# Shaping a nanobody against a Gilvimarinus DUF3887 protein

The starting design is a 123-residue nanobody with no reliably predicted position on its target, a DUF3887 domain-containing protein from Gilvimarinus. All structures and outcomes here are computed, and none comes from an experiment.

Target: MLRRLTATLLCLLCFHFVQAYEPSPQERQNAQATALQYIEHLNAGEYREAYDMHSELLNQRMDYERFAKSQAAFSDNSGKSLSDTLVGANWQLDPAKAPAEGFYVEYEFACEYQNVTPCEQTLVLYSELGERFSVMRHSRSYVNTQTGKRTGRFIAKPGNFSRL

Starting nanobody: QVQLQESGGGLVQPGGSLRLSCAASGDTSNLWTMGWYRQAPGHQRELVAVKGQVSPPLYTESVKGRFTISRDNARKMVYLQMNSLKPEDTAVYYCNAYVYTVTGGRLRFRSYWGQGTQVTVSS

This is the structural model for those sequences.
Amino acid sequence: MLRRLTATLLCLLCFHFVQAYEPSPQERQNAQATALQYIEHLNAGEYREAYDMHSELLNQRMDYERFAKSQAAFSDNSGKSLSDTLVGANWQLDPAKAPAEGFYVEYEFACEYQNVTPCEQTLVLYSELGERFSVMRHSRSYVNTQTGKRTGRFIAKPGNFSRL
Amino acid sequence: QVQLQESGGGLVQPGGSLRLSCAASGDTSNLWTMGWYRQAPGHQRELVAVKGQVSPPLYTESVKGRFTISRDNARKMVYLQMNSLKPEDTAVYYCNAYVYTVTGGRLRFRSYWGQGTQVTVSS
């Protein structure tokens, strides 16, 4: 009887291990401002400014010249940005497979460019203490509108860090 | 699931006009884009026109000034007015729609295609 109750309690505790985090208003504001600023830098061709918003871990895997060349190529092919609409956010504290302990948020954006629609853009932001956020992961997935085929061309991430 | 139903194809002489229609039905709450693609035998499918909710239409170069895409968002319809038709416009015309969903803060989009409608321009 005692062994069965103990095992049941342990199973229930395991089910509570993966729980969504509710950010404070300030954490939400800080993270969202960072995400929007990063996108503005990319849309303006300000690649050094965007690069400096990356986490140290991301930039260990992505040097500036490779980053800037990749973003410039996308801008040349896609044309001017027409919209970036925030459609979702997923907050986690100390997620199991993340590269560092701390606060994470995955933002989803619906995007349109002159030559690219539909488009989705995902940002994962990181902060150790919830005050200053950096970009830990960035990806785009989009359709080549001339062919109607999805090309899904860009991912910047540290190591094998996947989406949240 | 989204279903797309095209209509309005047919045979027309060079210089003539046709109007294609496409009705979207099913789970259409989050239509992202609607548009038209075409495929001639031996060629890859190519864009003709696409319209987002708020963005201006995008056209392939060969149809600019002759074709006009429009959407009726309330009725989930997209139209292609084709004027000054040329034999080079002969193809199967496909309606396309992209729909997005957000579940648990995650964006996902999916493409849907109609069965196609034949447009033939010959004298």
């Amino acid at each position: 009887m005692l062994r069965r109750l103990t095992a049941t309690l342990l199973c229930l505790l395991c089910f509570h291990f993966v729980q969504a985090y509710e950010p404070s208003p300030q954490e939400r504001q800080n993270a969202q401002a960072t995400a929007l600023q990063y996108i503005e830098h990319l849309n303006a061709g300000e690649y050094r400014e965007a690069y400096d918003m990356h986490s140290e871990l991301l930039n260990q895997r992505m040097d500036y010249e490779r980053f800037a060349k990749s973003q410039a190529a996308f801008s040349d092919n896609s044309g001017k940005s027409l919209s970036d609409t925030l459609v979702g956010a997923n907050w986690q504290l100390d997620p199991a497979k993340a590269p560092a302990e701390g606060f994470y948020v995955e933002y989803e954006f619906a995007c349109e460019y002159q030559n690219v629609t539909p488009c989705e853009q995902t940002l994962v932001l990181y902060s150790e203490l919830g005050e200053r956020f950096s970009v830990m992961r960035h990806s785009r997935s989009y359709v080549n509108t001339q062919t109607g085929k999805r090309t899904g061309r860009f991912i910047a991430k540290p190591g094998n860090f996947s989406r949240l | 699931q989204v279903q797309l139903q095209e209509s309005g194809g047919g045979l027309v002489q060079p210089g003539g006009s046709l109007r294609l229609s496409c009705a979207a039905s099913g789970d259409t709450s989050n239509l992202w884009t609607m548009g038209w693609y075409r495929q001639a035998p031996g060629h890859q499918r190519e864009l003709v026109a696409v319209k987002g909710q708020v963005s201006p239409p995008l056209y392939t170069e060969s149809v600019k000034g002759r074709f006009t895409i429009s959407r009726d968002n309330a009725r989930k319809m997209v139209y292609l007015q084709m004027n000054s038709l040329k034999p080079e416009d002969t193809a199967v015309y496909y309606c396309n729609a992209y729909v997005y969903t957000v579940t648990g803060g995650r964006l996902r989009f999916r493409s849907y295609w109609g069965q196609g409608t034949q447009v033939t321009v010959s004298s």

Numbering is sequential along each chain. Mutations are always in the nanobody, and each trial is made on and compared with the current lead, initially the starting design.

## The three binding loops

What does R106D do in CDR3? The variant is predicted to bind worse. A positive side chain becomes negative, but neither design has a dependable pose, so no contact explains the drop.

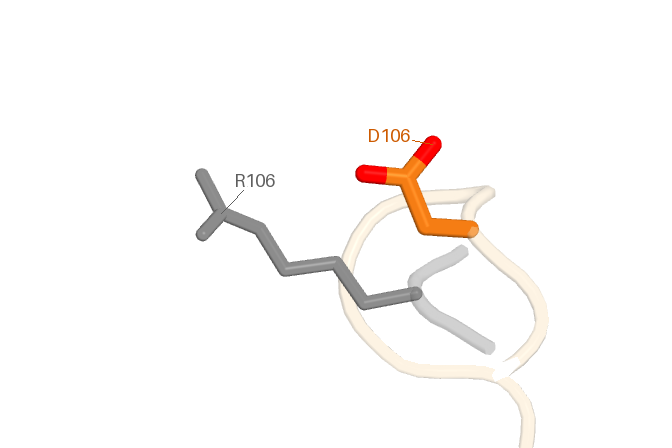
R106D, with the old binder laid onto the new pose and no target residue near enough to draw; close-ups show old side chains gray, new ones orange and target residues blue. Each close-up shows one of several predicted models, with close polar atoms joined by dashes; the description keeps to bonds found in a majority of the models.

How does T33I + Y98K + L107I fare? It is less likely to bind, by the model. CDR1 loses a hydroxyl, while CDR3 trades a ring for a charge and reshapes a leucine. Placement stays uncertain, and no single mutation can be blamed.

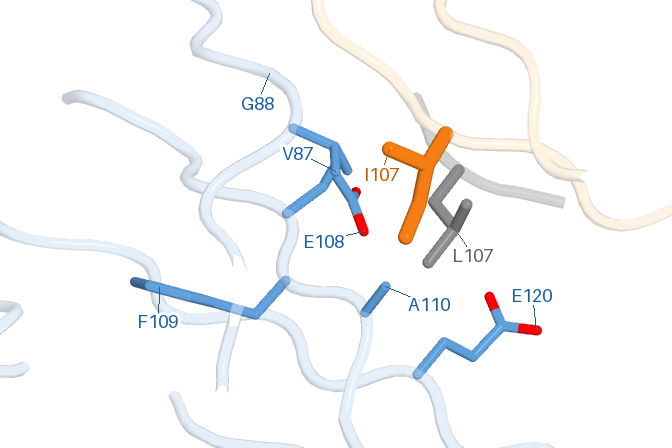
L107I with target Val87, Glu108, Ala110 and Glu120.

What about G52T + L58F + Y98L? The set is computed to be unfavorable. It adds bulk to CDR2 and removes a CDR3 aromatic ring, but there is still no settled interface to interpret.

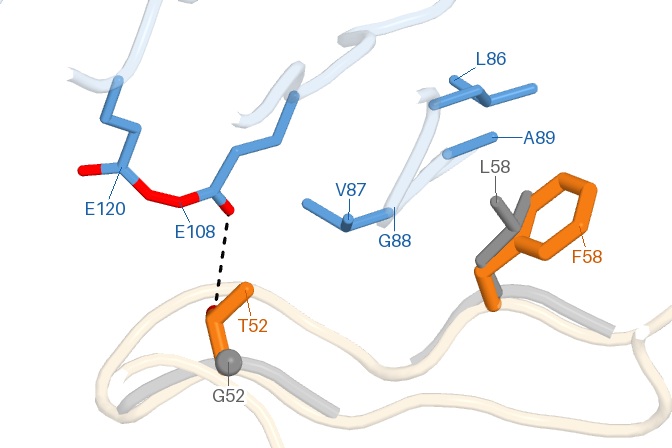
L58F and G52T with target Val87, Gly88, Glu108 and Glu120, the old binder laid onto the new pose.

What follows from Y98V + V102T + T103S, all in CDR3? Predicted binding is worse. Two side chains shrink and another turns polar; without a reliable pose, the cause remains open.

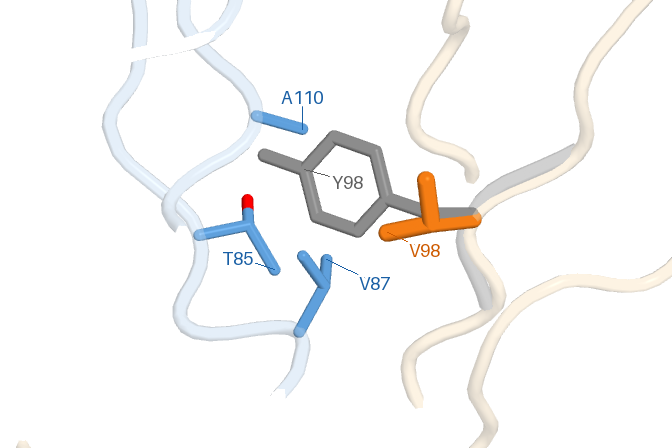
Y98V with target Thr85, Val87 and Ala110, the old binder laid onto the new pose.

How does V50I in CDR2 compare? Predicted binding is about the same. One extra carbon leaves the placement unresolved, and the starting design remains the current lead.

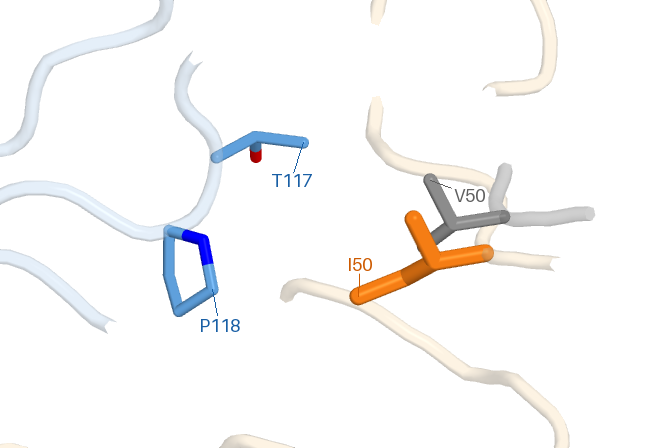
V50I with target Thr117 and Pro118.

## CDR3 and the target's strands

What happens with R108K + F109I? The pair is predicted to bind better and becomes the current lead. A credible pose emerges, with the nanobody's Ile109 against target Pro118, a natural partner for a nonpolar side chain. Its Lys108 keeps the positive charge but makes no lasting contact. Either mutation, or both, could be responsible.

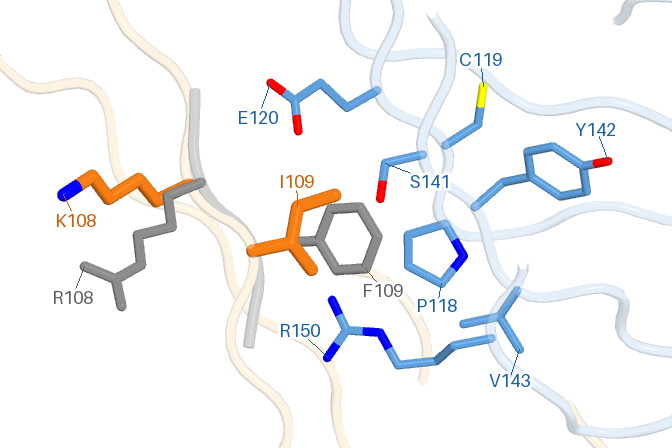
F109I and R108K with target Pro118, Glu120, Val143 and Arg150.

What is the effect of G105P? Binding is predicted to be far worse. The nanobody's Gly105 only grazes target Gly88, Ala89 and Glu108, yet proline leaves no reliable pose. The loop may need glycine's backbone freedom, which proline's ring takes away.

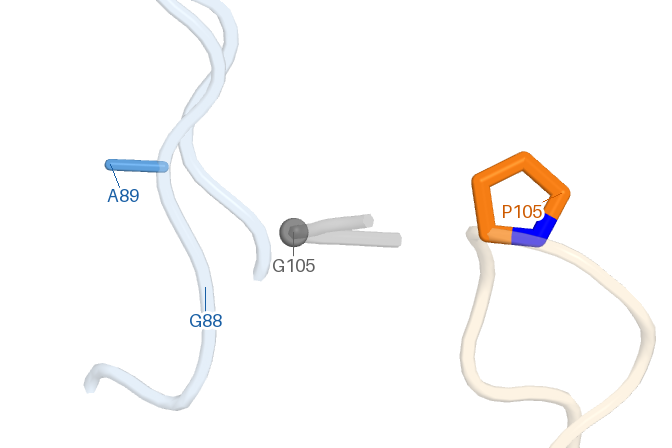
G105P with target Gly88 and Ala89, the variant laid onto the earlier design's pose.

How does T33N + Y98N + L107T turn out? It is much less likely to bind, by the model, and loses its defined pose. In the current lead, Thr33 hydrogen-bonds to target Thr117 and packs against Thr117 and Pro118. Tyr98 covers target Pro118 and Val143, while Leu107 lies across target Val87, Glu108, Ala110 and Glu120. The more polar replacements probably supply too little packing surface.

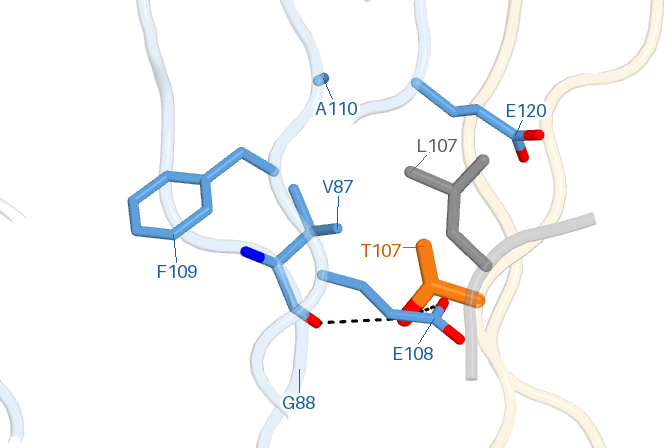
L107T with target Val87, Glu108, Ala110 and Glu120.

And Y98N alone? It is computed to be strongly unfavorable, again without a dependable pose. A small amide seems a poor substitute for the ring resting on nonpolar target Pro118 and Val143. This mutation is enough to cause a large drop, though that does not clear its two earlier companions.

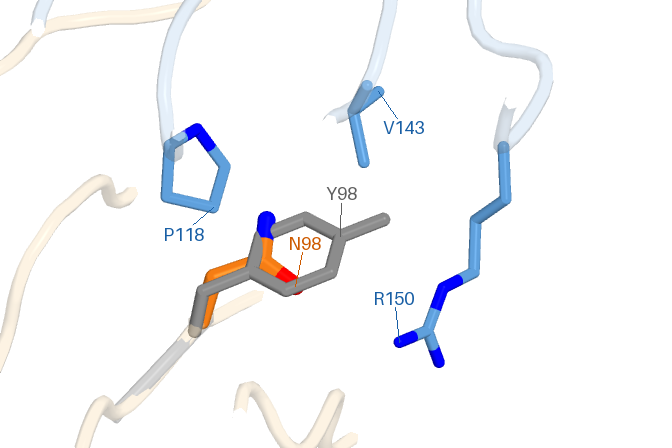
Y98N with target Pro118, Val143 and Arg150, the variant laid onto the earlier design's pose.

## CDR2 and the neighboring loops

What does L58Y do in CDR2? The variant is predicted to bind far worse and has no settled placement. The nanobody's Leu58 sits against target Gln114, Asn115 and Thr145. Tyrosine's rigid ring may be too large for the space between these polar loops.

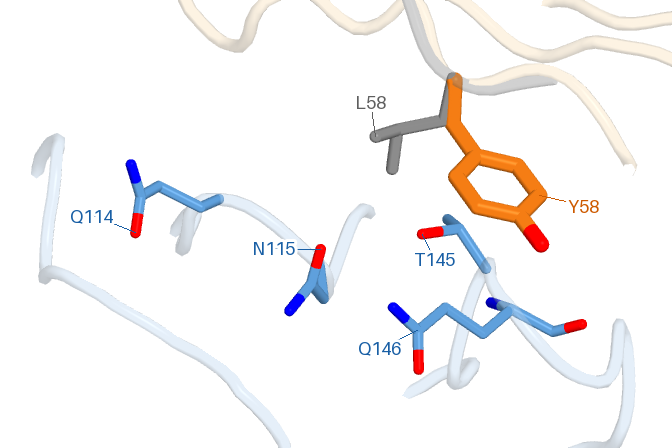
L58Y with target Gln114, Asn115 and Thr145, the variant laid onto the earlier design's pose.

What comes of S55M + L107F? The model finds binding much less likely, and the pose becomes uncertain. The nanobody's Ser55 had a backbone hydrogen bond to target Glu112, and Leu107 lay on the target's strands around Val87 and Ala110. Both replacements are bulkier, so crowding at either site is plausible.

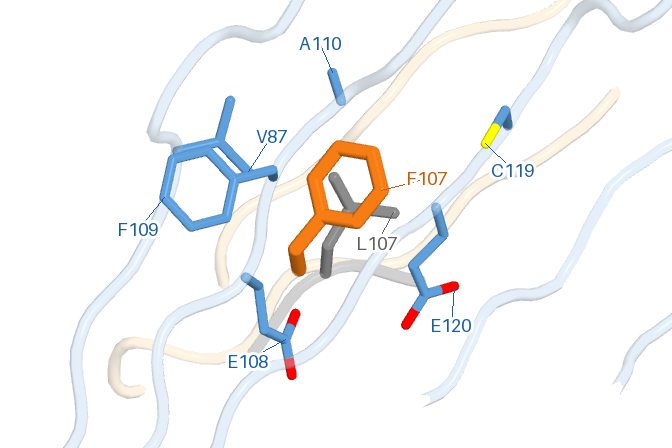
L107F with target Val87, Glu108, Ala110 and Glu120.

How does V54A + L107V compare? It is predicted to bind worse. The nanobody's Ala54 keeps the backbone hydrogen bond to target Glu112 but loses valine's packing on Leu82 and Glu112. Val107 still touches target Val87 and gains a backbone hydrogen bond to Glu108, yet no longer packs on Glu108, Ala110 or Glu120. Elsewhere, the nanobody's Ile109 reaches target Glu120 and its Val102 leaves target Val87. The lost packing appears to outweigh the gains.

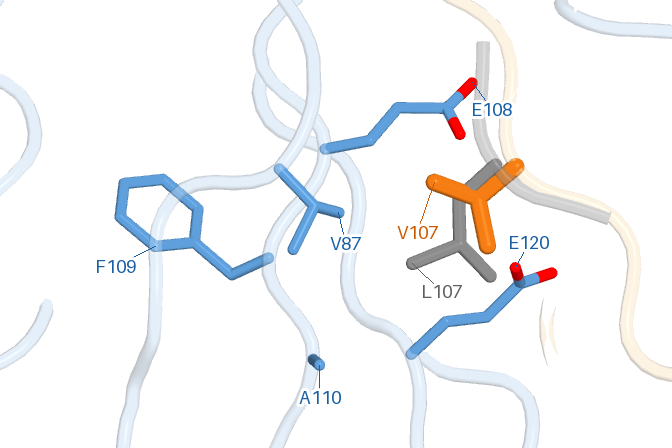
L107V with target Val87, Glu108, Ala110 and Glu120.

What about W32H + S55Y? The pair is computed to be highly unfavorable, with no trustworthy pose. In CDR1, Trp32 had spanned target Ala110, Cys111, Glu112, Pro118 and Cys119 and hydrogen-bonded to Glu112. Histidine may cover too little of that surface, or tyrosine may disturb the backbone bond from position 55 to target Glu112.

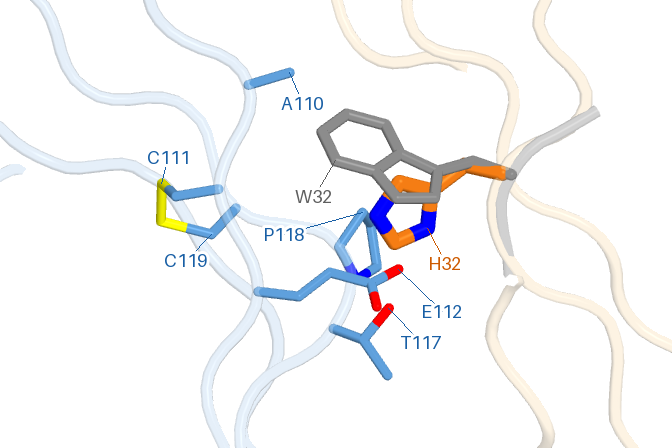
W32H with target Ala110, Glu112, Pro118 and Cys119, the variant laid onto the earlier design's pose.

What happens with L58S? It is predicted to bind far better and becomes the current lead. Serine gives up leucine's contact with target Gln114 and Asn115, but stays against Thr145 and hydrogen-bonds to its backbone. Nearby, the nanobody's Pro56 meets target Gln114 and its framework Leu47 shifts from target Thr145 to Thr147. Its Gly105 also gains a backbone hydrogen bond to target Asn90. A small hydroxyl side chain apparently suits this polar spot and lets the wider interface settle.

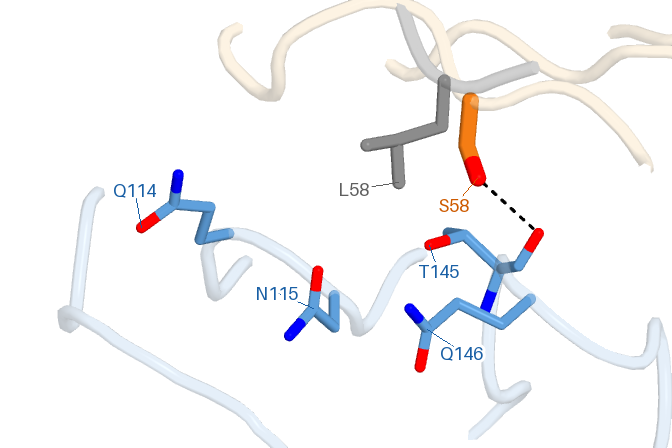
L58S with target Gln114, Asn115, Thr145 and Gln146.

## The surface around target Glu112 and Pro118

What is the result of V54F + G105T + I109E? Predicted binding is far worse, and the nanobody sits differently. Its position 54 leaves target Leu82 and Glu112, packing instead on Val87 with a backbone hydrogen bond to Glu120. Thr105 exchanges glycine's backbone bond to target Asn90 for one to Lys157 and touches Gly159 and Asn160. The nanobody's Glu109 holds no steady contact, whereas isoleucine packed on target Pro118 and Arg150. Added bulk, a stiffer loop or a charge beside proline could each unsettle the earlier pose.

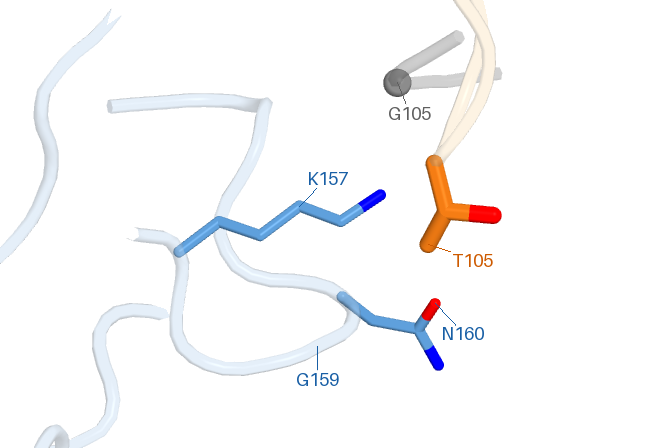
G105T with target Lys157, Gly159 and Asn160, the old binder laid onto the new pose.

How does W32F + I109F + S111E fare? It is more likely to bind, by the model, and becomes the current lead. The nanobody's Phe32 keeps packing on target Ala110, Glu112 and Pro118, without tryptophan's hydrogen bond or its contact with Cys119. Position 109 regains its original phenylalanine, staying on target Pro118 and trading Arg150 for Glu120. Position 111, in CDR3, has no persistent contact before or after. The nanobody's Leu47 and Tyr100 gain target Gly148 and Val87 respectively, while its Pro56 leaves target Gln114. The rings may fit well around the target's proline, but no mutation can be credited separately.

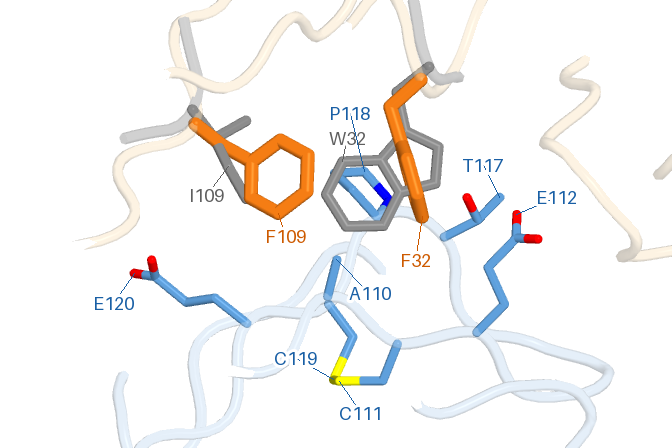
W32F and I109F with target Ala110, Glu112, Pro118 and Glu120.

## The complete interface

The best design overall carries W32F + L58S + R108K + S111E. It has a confidently modelled interface and is predicted to bind far better than the start.

Final nanobody: QVQLQESGGGLVQPGGSLRLSCAASGDTSNLFTMGWYRQAPGHQRELVAVKGQVSPPSYTESVKGRFTISRDNARKMVYLQMNSLKPEDTAVYYCNAYVYTVTGGRLKFREYWGQGTQVTVSS

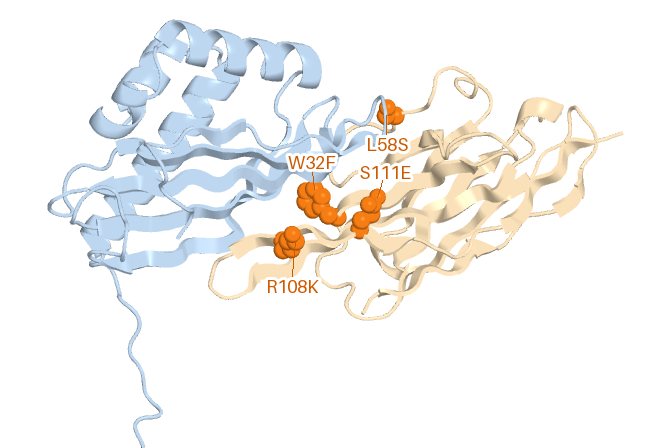
The whole final complex, with the target pale blue, the binder pale orange and side chains that differ from the start as orange spheres.

The predictions favor nonpolar cover around target Pro118, supplied by nanobody Phe32, Tyr98 and Phe109, with Thr33 hydrogen-bonding to target Thr117. Tryptophan at 32 and isoleucine at 109 also support a pose. Beside this patch, nanobody Leu107, Tyr100 and Val102 pack on target Val87.

Around that core, the predictions favor a small hydroxyl side chain at nanobody position 58, facing target Thr145, and CDR2 residues 53 to 55 placed for backbone hydrogen bonds to target Glu112. In the final model, nanobody Arg106 forms a salt bridge with target Glu106, despite the like charge of target Arg163 nearby, and framework Tyr37 and Leu47 rest against target Gly148.

On single-mutation evidence, the predictions disfavor asparagine at nanobody position 98, tyrosine at 58, proline at 105 and aspartate at 106. Bulky residues at 55, replacements for Val54 or Leu107, and an acid at 109 also look unfavorable, though these were only tried alongside other mutations.